Side-chain choices for a nanobody against a bacterial HPr domain

A methionine on a short helical stretch is the most distinctive residue of this site, with a leucine one turn away and loop backbone close by. The target is a bacterial HPr domain-containing protein, possibly just one domain of it, and the binder is a 117-residue nanobody. Every structure and binding outcome here is a computed prediction, and none comes from an experiment.

Target sequence: MGAVSKDVTIVNKRGLHARASAKFVGTVAEMDGCRVTVTKDGTCAGGGSILGLMMLGAAKGDTVTLSCEGEAQEARLAELVELVETGFGEE

Starting nanobody: QLQLVESGGGLVQAGGSMRLSCAASGSISKYAYGWHRQAPGKQRELVAAIIDDWAEYDDSVKGRFTISRDNTKNTVYLQMNSLKVEDTAVYYCARLAIVDDKAHYYWGQGTQVTVSS

Predicted starting complex, target first:
């Protein structure tokens, strides 16, 4: 079974800065058995690394690709998509 | 203008070790650095990142690779142990700088690492 993925647009003012990245990683930490990656402009980083996500440099208006492969991959992808689309709970 | 030059790549047998160097033309303190790699036909992926004394690793290399830095030599290192054929790629050093809430990347030219079985 191959990975599932979806393109999402960053909507919060500060993008994938430290706090947003930490919230994403905290969510991924509960997704054992599923490999999560985030890709921007041809560069990908593991969803479990705060510093790795920050290194993507994703800003408001940028599109990133979320990918999940493994246990419950469709439901977990949907959860991560919602987190990004709601701006990580930020303005 | 900042320049980043990678060196130390080459051919190595599986199970072997290799250290990559990323020499910067200026001070490396205060900046986040990453080692990335790109294998033929694959997208470029972050392997390890460091800022100050904080280092993080992709799961595929955790426990085998170590990123470090020497501020007196303006150099960032990637120590690669227990190498696998799957680690074969061009390895790139990058600096991330945030200016006016925008990311600016400085990339090196890359160094080839080939792991033979």

Numbering runs sequentially along each chain and follows no antibody scheme. In the starting complex, the binder's framework residues R44 and L46 make backbone hydrogen bonds along target G42 to C44. CDR2 sits against target S49, I50 and L51, while CDR3 covers the methionine, target M55, and the stretch out to G57. Each variant is built on, and compared with, the best design so far, which I call the reference.

E56G removes a CDR2 glutamate that hydrogen bonds to target S49 and to the backbone of I50 and L51, and also rests against that leucine. Our model suggests that the substitution severely hinders recognition of the target, and the starting design remains the reference. No reliable complex emerges, so there are no new contacts to read. The glutamate sits where a target helix begins, and such sites expose backbone NH groups that suit a carboxylate. Glycine presumably leaves them without a partner.

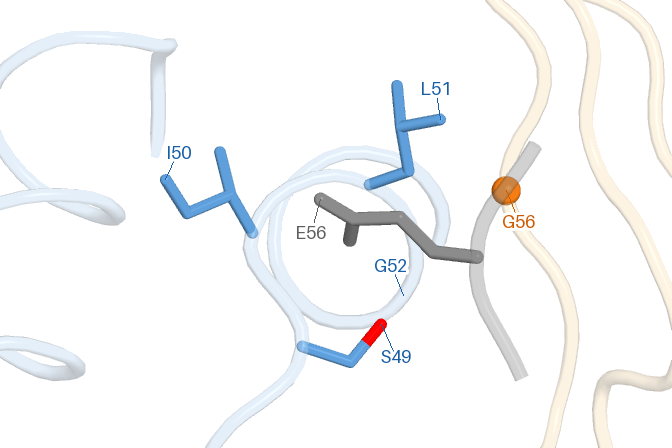
E56G beside target S49, I50, L51 and G52, with the old side chain in gray, the new residue in orange and the target's residues in blue. Dashes in these pictures mark polar contacts in a single prediction; a bond that most other predictions lack is treated as absent in the text.

E56F puts an aromatic ring in place of the same glutamate, the hydrogen-bonding partner of target S49, I50 and L51. Grafting it onto the reference greatly loosens the predicted grip, and the nanobody cannot be placed with confidence. Phenylalanine offers bulk but no polar atoms, which suggests that filling the space is not enough.

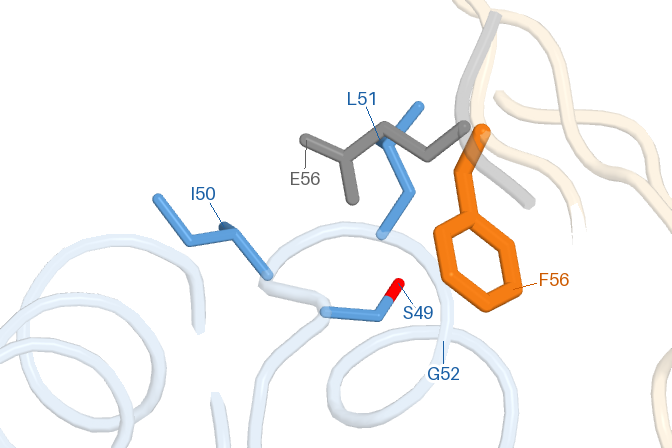
E56F shown with target S49, I50, L51 and G52.

A103R lengthens a CDR3 alanine that touches only target G57. With this substitution, binding rises, per the model, and the variant becomes the reference. The arginine keeps the G57 contact, lies against target A59, and hydrogen bonds to the backbone of target R14, G57 and A58. Loops often leave carbonyl oxygens exposed, and a long side chain ending in hydrogen-bond donors is probably well suited to reaching them.

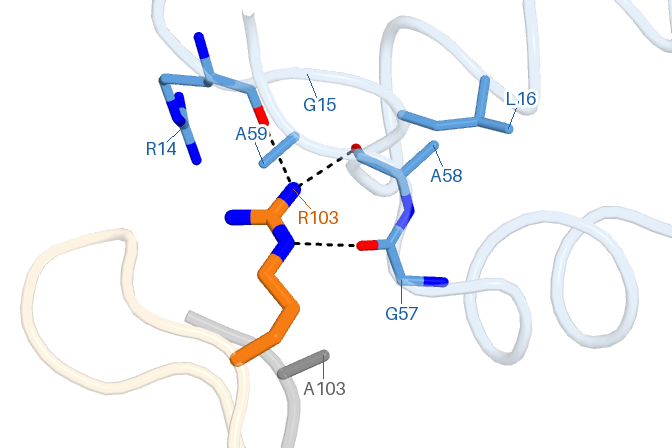
A103R among target R14, G15, L16, G57, A58 and A59.

E56Y replaces the glutamate that, in this reference, both touches and hydrogen bonds to target S49, I50 and L51. It weakens predicted binding drastically and is not kept. The model gives no trustworthy pose. Tyrosine can hydrogen bond, but a neutral hydroxyl at the end of a rigid ring seems a poor stand-in for a carboxylate at the start of a helix.

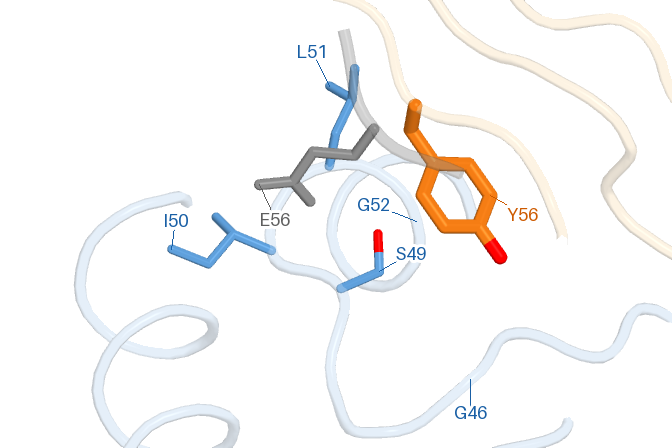
E56Y near target G46, S49, I50, L51 and G52.

A94Y enlarges an alanine at the base of CDR3 that only grazes target M55. Computed affinity turns out far lower, so alanine stays. Without a dependable structure the cause is uncertain, but there may be too little room for a ring, either within the nanobody or against the methionine.

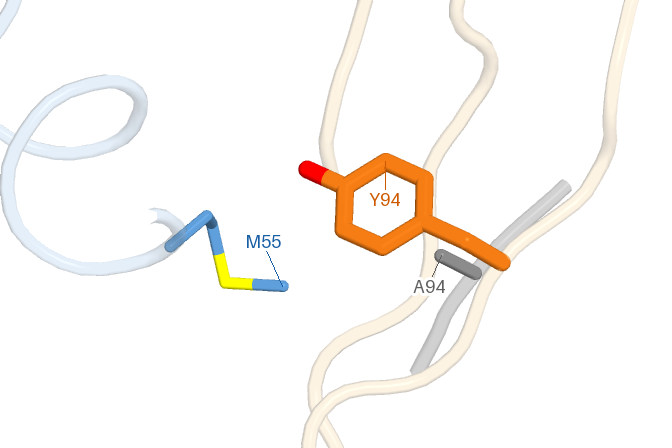
A94Y and target M55.

W54F trims the CDR2 tryptophan that lies against target I50 and L51. Our model suggests that this hinders recognition, and the reference is unchanged. Phenylalanine still meets target L51 but no longer reaches I50. The larger indole is probably what lets one side chain span both hydrophobic residues.

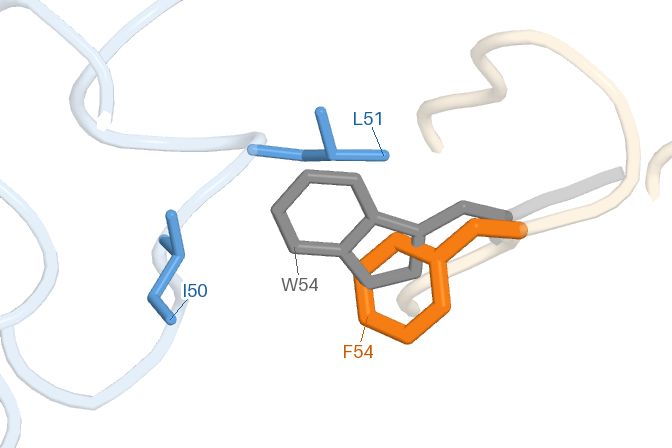
W54F next to target I50 and L51.

W54A cuts the same tryptophan, which covers target I50 and L51, back to a methyl group. Placed on the reference, it loosens the modelled grip sharply, and no convincing arrangement of the two proteins is found. This fits the phenylalanine result, since alanine would offer the hydrophobic pair even less surface.

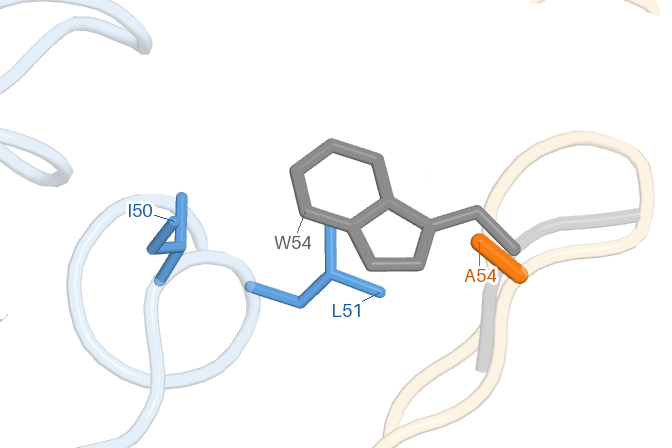
W54A next to target I50 and L51.

R103T shortens the arginine that bonds to the backbone of target R14, G57 and A58 and touches G57 and A59. When it is tried, binding drops, per the model, so arginine stays. Threonine retains only the contact with target G57. Elsewhere, binder L46 picks up target A45 and binder L96 loses G57. Although threonine has a donor group, it is likely too short to reach the loop carbonyls.

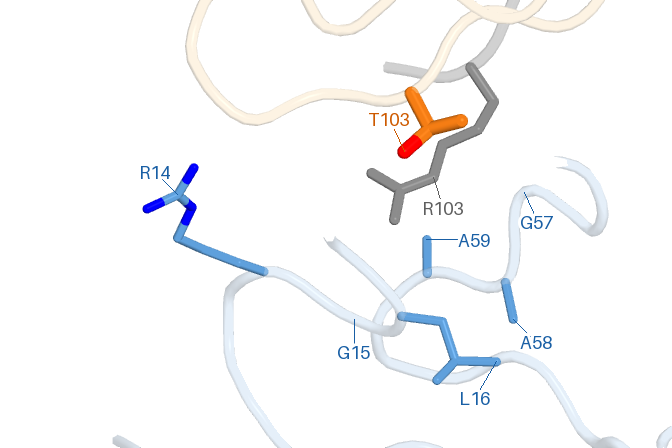
R103T with target R14 to L16 and G57 to A59.

L96M changes a CDR3 leucine that sits against target M55 and G57. The substitution is predicted to weaken binding and is set aside. The new methionine touches target M54 and M55 but leaves G57. Binder L46 trades target M55 for A45, and binder R103 loses its hydrogen bond to the G57 backbone. The branched leucine may hold this corner in a shape that also serves its neighbors.

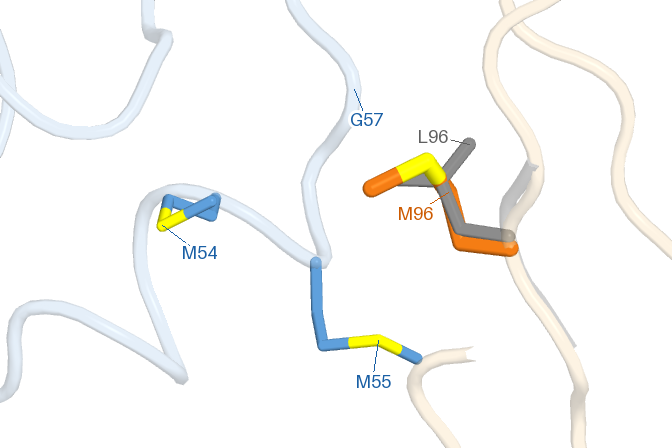
L96M beside target M54, M55 and G57.

W54M exchanges the indole over target I50 and L51 for a flexible hydrophobic chain. Expected affinity turns out much lower, with no well-defined complex to inspect. Taken with phenylalanine and alanine, this suggests that the position wants a broad, flat ring and that hydrophobicity alone does not suffice.

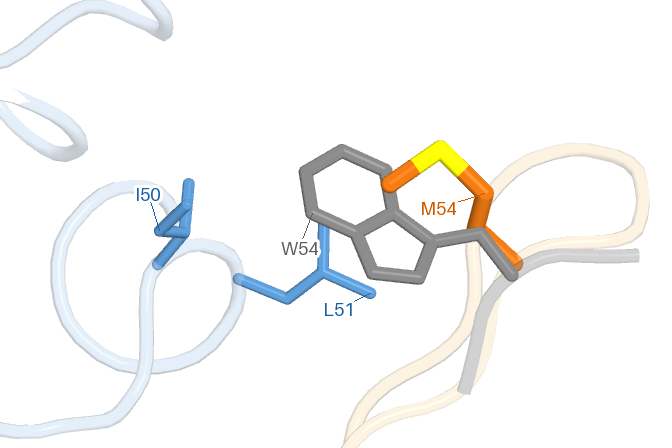
W54M next to target I50 and L51.

I51L alters the binder's CDR2 isoleucine, which touches the identically numbered target L51. Our model suggests that it enhances recognition, and the reference becomes I51L+A103R. The new leucine meets the same target residue, while binder L46 gains a contact with target A45. That gain also appears in variants that fare worse, so the contacts do not really explain the result. Moving the branch point outward may simply give a closer fit.

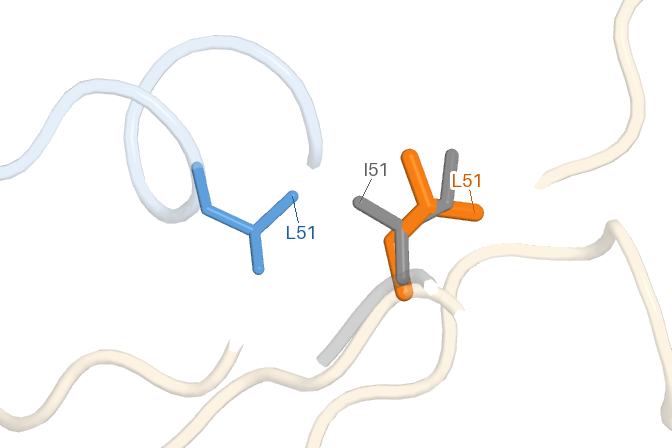
Binder substitution I51L facing target L51.

R103I puts a branched hydrocarbon where the arginine bonds to the backbone of target R14, G57 and A58. Grafted onto the new reference, it loosens the predicted grip and is not carried forward. Isoleucine touches only target G57. Its side chain cannot donate hydrogen bonds, and nonpolar bulk apparently does not make up for them.

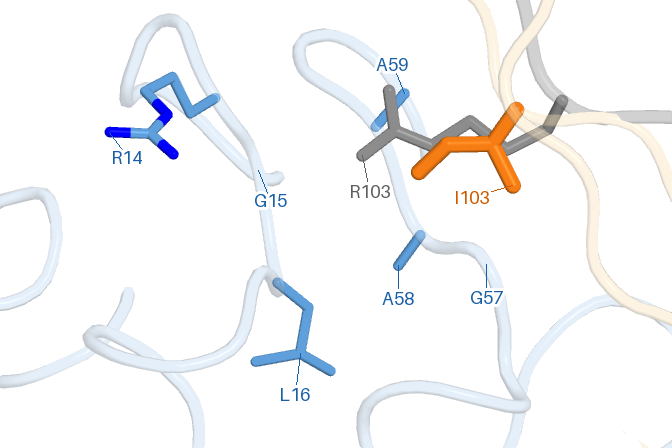
R103I with target R14 to L16 and G57 to A59.

R103A restores the starting alanine in place of the arginine that reaches target R14, G57, A58 and A59. On trying it, modelled binding drops, and the reference stands. Once again only the G57 contact survives. Alanine, threonine and isoleucine all end up with the same limited footprint, which points to reach and hydrogen bonding together as the arginine's advantage.

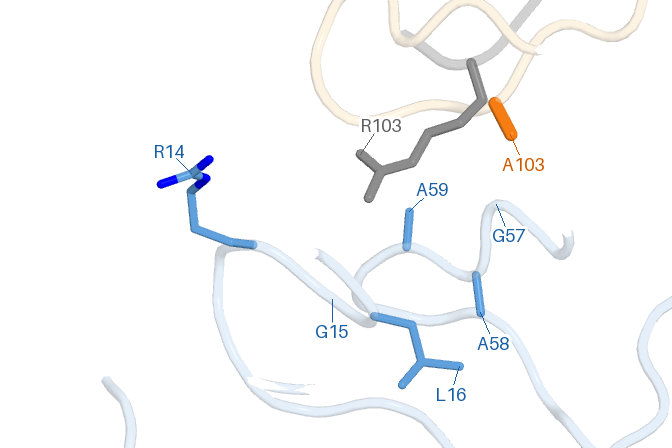
R103A with target R14 to L16 and G57 to A59.

A32L extends a CDR1 alanine that makes only glancing contact with target M55. It improves predicted binding, making A32L+I51L+A103R the reference. The leucine settles against target L51, M54 and M55, while binder W54 gives up a contact it had with target M54. The likely explanation is that leucine fills a gap over the hydrophobic face of the helix and buries surface that alanine cannot reach.

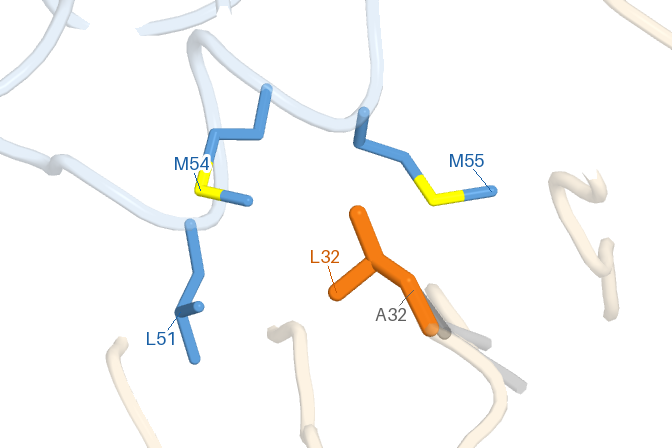
A32L beside target L51, M54 and M55.

G34Q adds a side chain to a CDR1 glycine that just brushes target M55. Predicted affinity turns out far lower, and glycine is retained. The model cannot settle on a binding mode. One plausible reading is that the absence of a side chain leaves room for the methionine, and glutamine crowds that space with a polar group.

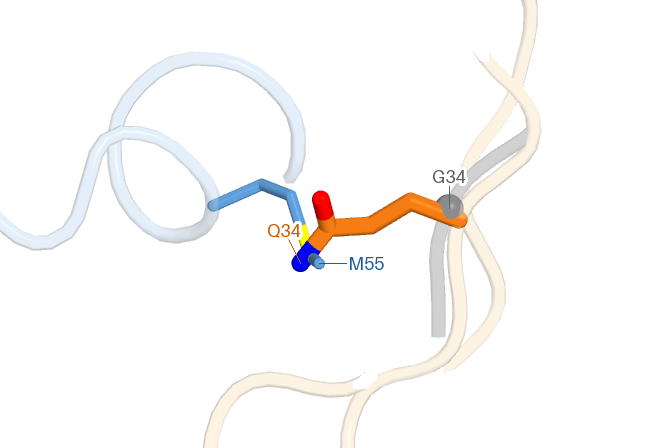
G34Q laid onto the reference's pose, with target M55.

R95L replaces a CDR3 arginine that has no consistent contact with the target. Our model suggests that it hinders recognition, so the arginine stays. The leucine makes only a marginal contact with target M55, which does not account for the loss. The arginine may help to shape CDR3 from within the nanobody.

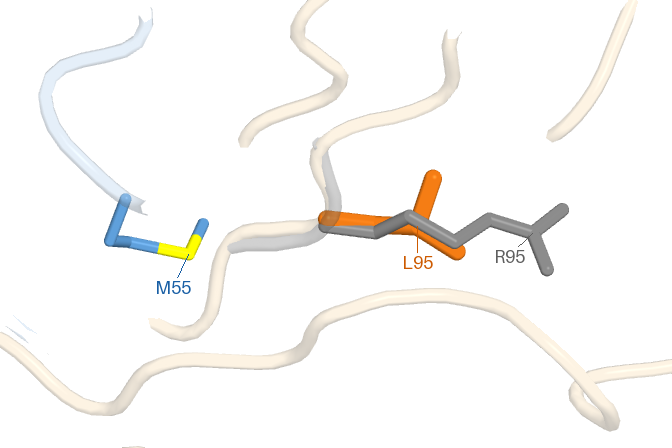
R95L and target M55.

A49L enlarges a CDR2 alanine that rests against target L51. Adding it to the reference greatly loosens the computed grip, and no credible pose remains. The methyl group already reaches the target here, so a leucine probably pushes the helix away or displaces neighboring binder side chains.

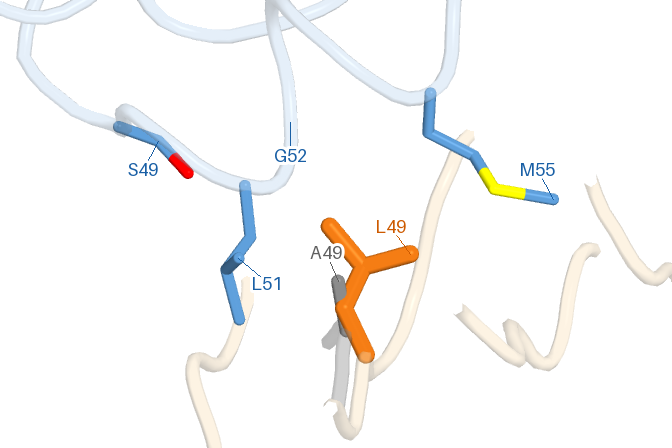
A49L near target S49, L51, G52 and M55.

G34W places the largest side chain on the glycine at the fringe of target M55. With this variant, binding falls steeply, per the model, and the complex is too uncertain to interpret. A polar and an aromatic replacement both fare badly at this position, so size looks like the shared problem.

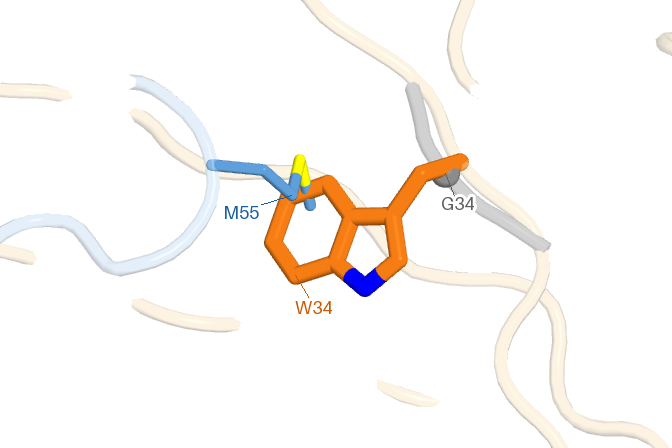
G34W laid onto the reference's pose, with target M55.

Y105M swaps out a CDR3 tyrosine that leans on target M55 and hydrogen bonds to the backbone of M55, L56 and G57. It has essentially no effect on predicted binding, and the reference keeps its tyrosine. Methionine preserves the contact with target M55 without those bonds. Binder L96 gains target G57, while binder R103 loses its bond to the A58 backbone. Covering the target methionine may matter more here than the hydroxyl does, or the gains and losses may cancel.

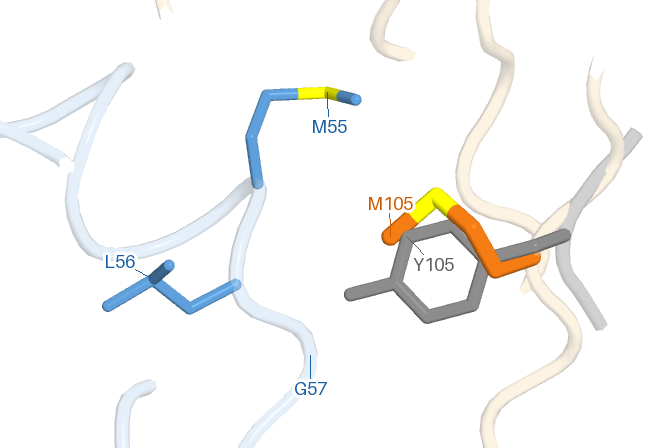
Y105M beside target M55, L56 and G57.

The best design overall is A32L+I51L+A103R. It is predicted to bind far better than the start, and its interface is modelled with confidence.

Final nanobody: QLQLVESGGGLVQAGGSMRLSCAASGSISKYLYGWHRQAPGKQRELVAAILDDWAEYDDSVKGRFTISRDNTKNTVYLQMNSLKVEDTAVYYCARLAIVDDKRHYYWGQGTQVTVSS

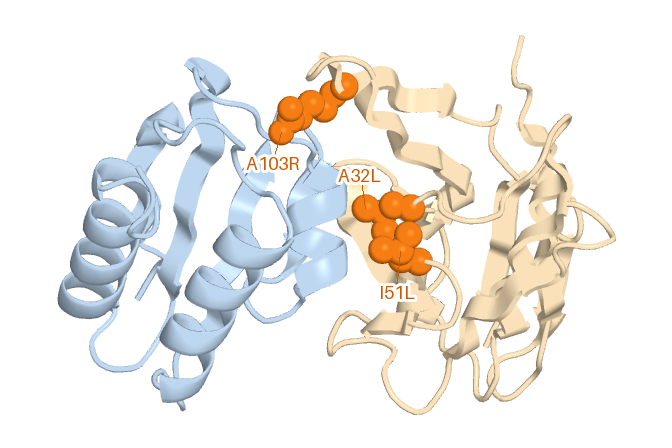
The whole final complex, with the target in pale blue, the binder in pale orange, and the side chains of A32L, I51L and A103R as orange spheres.

For this target, the predictions favor a close hydrophobic cover over the helix carrying I50, L51, M54 and M55. On the binder, that means leucine at 32, 51 and 96 and the broad ring of tryptophan at 54. Binder position 105 also covers target M55, and tyrosine and methionine serve about equally there. The framework pairing through binder R44 and L46 persists in the final complex, although no variant tests it.

At either end of that helix, the predictions favor polar side chains that engage the target's backbone. Glutamate at binder 56 meets target S49 and the start of the helix, and arginine at binder 103 reaches the loops around target R14, G57 and A58.

The predictions argue against glycine or aromatic rings at binder 56, shorter side chains at 103, smaller ones at 54, methionine at 96 and leucine in place of R95. They also favor keeping binder G34, A49 and A94 small. Extra bulk helps at position 32 but is heavily penalized at those three, so a small residue near this target is worth enlarging only where there appears to be room.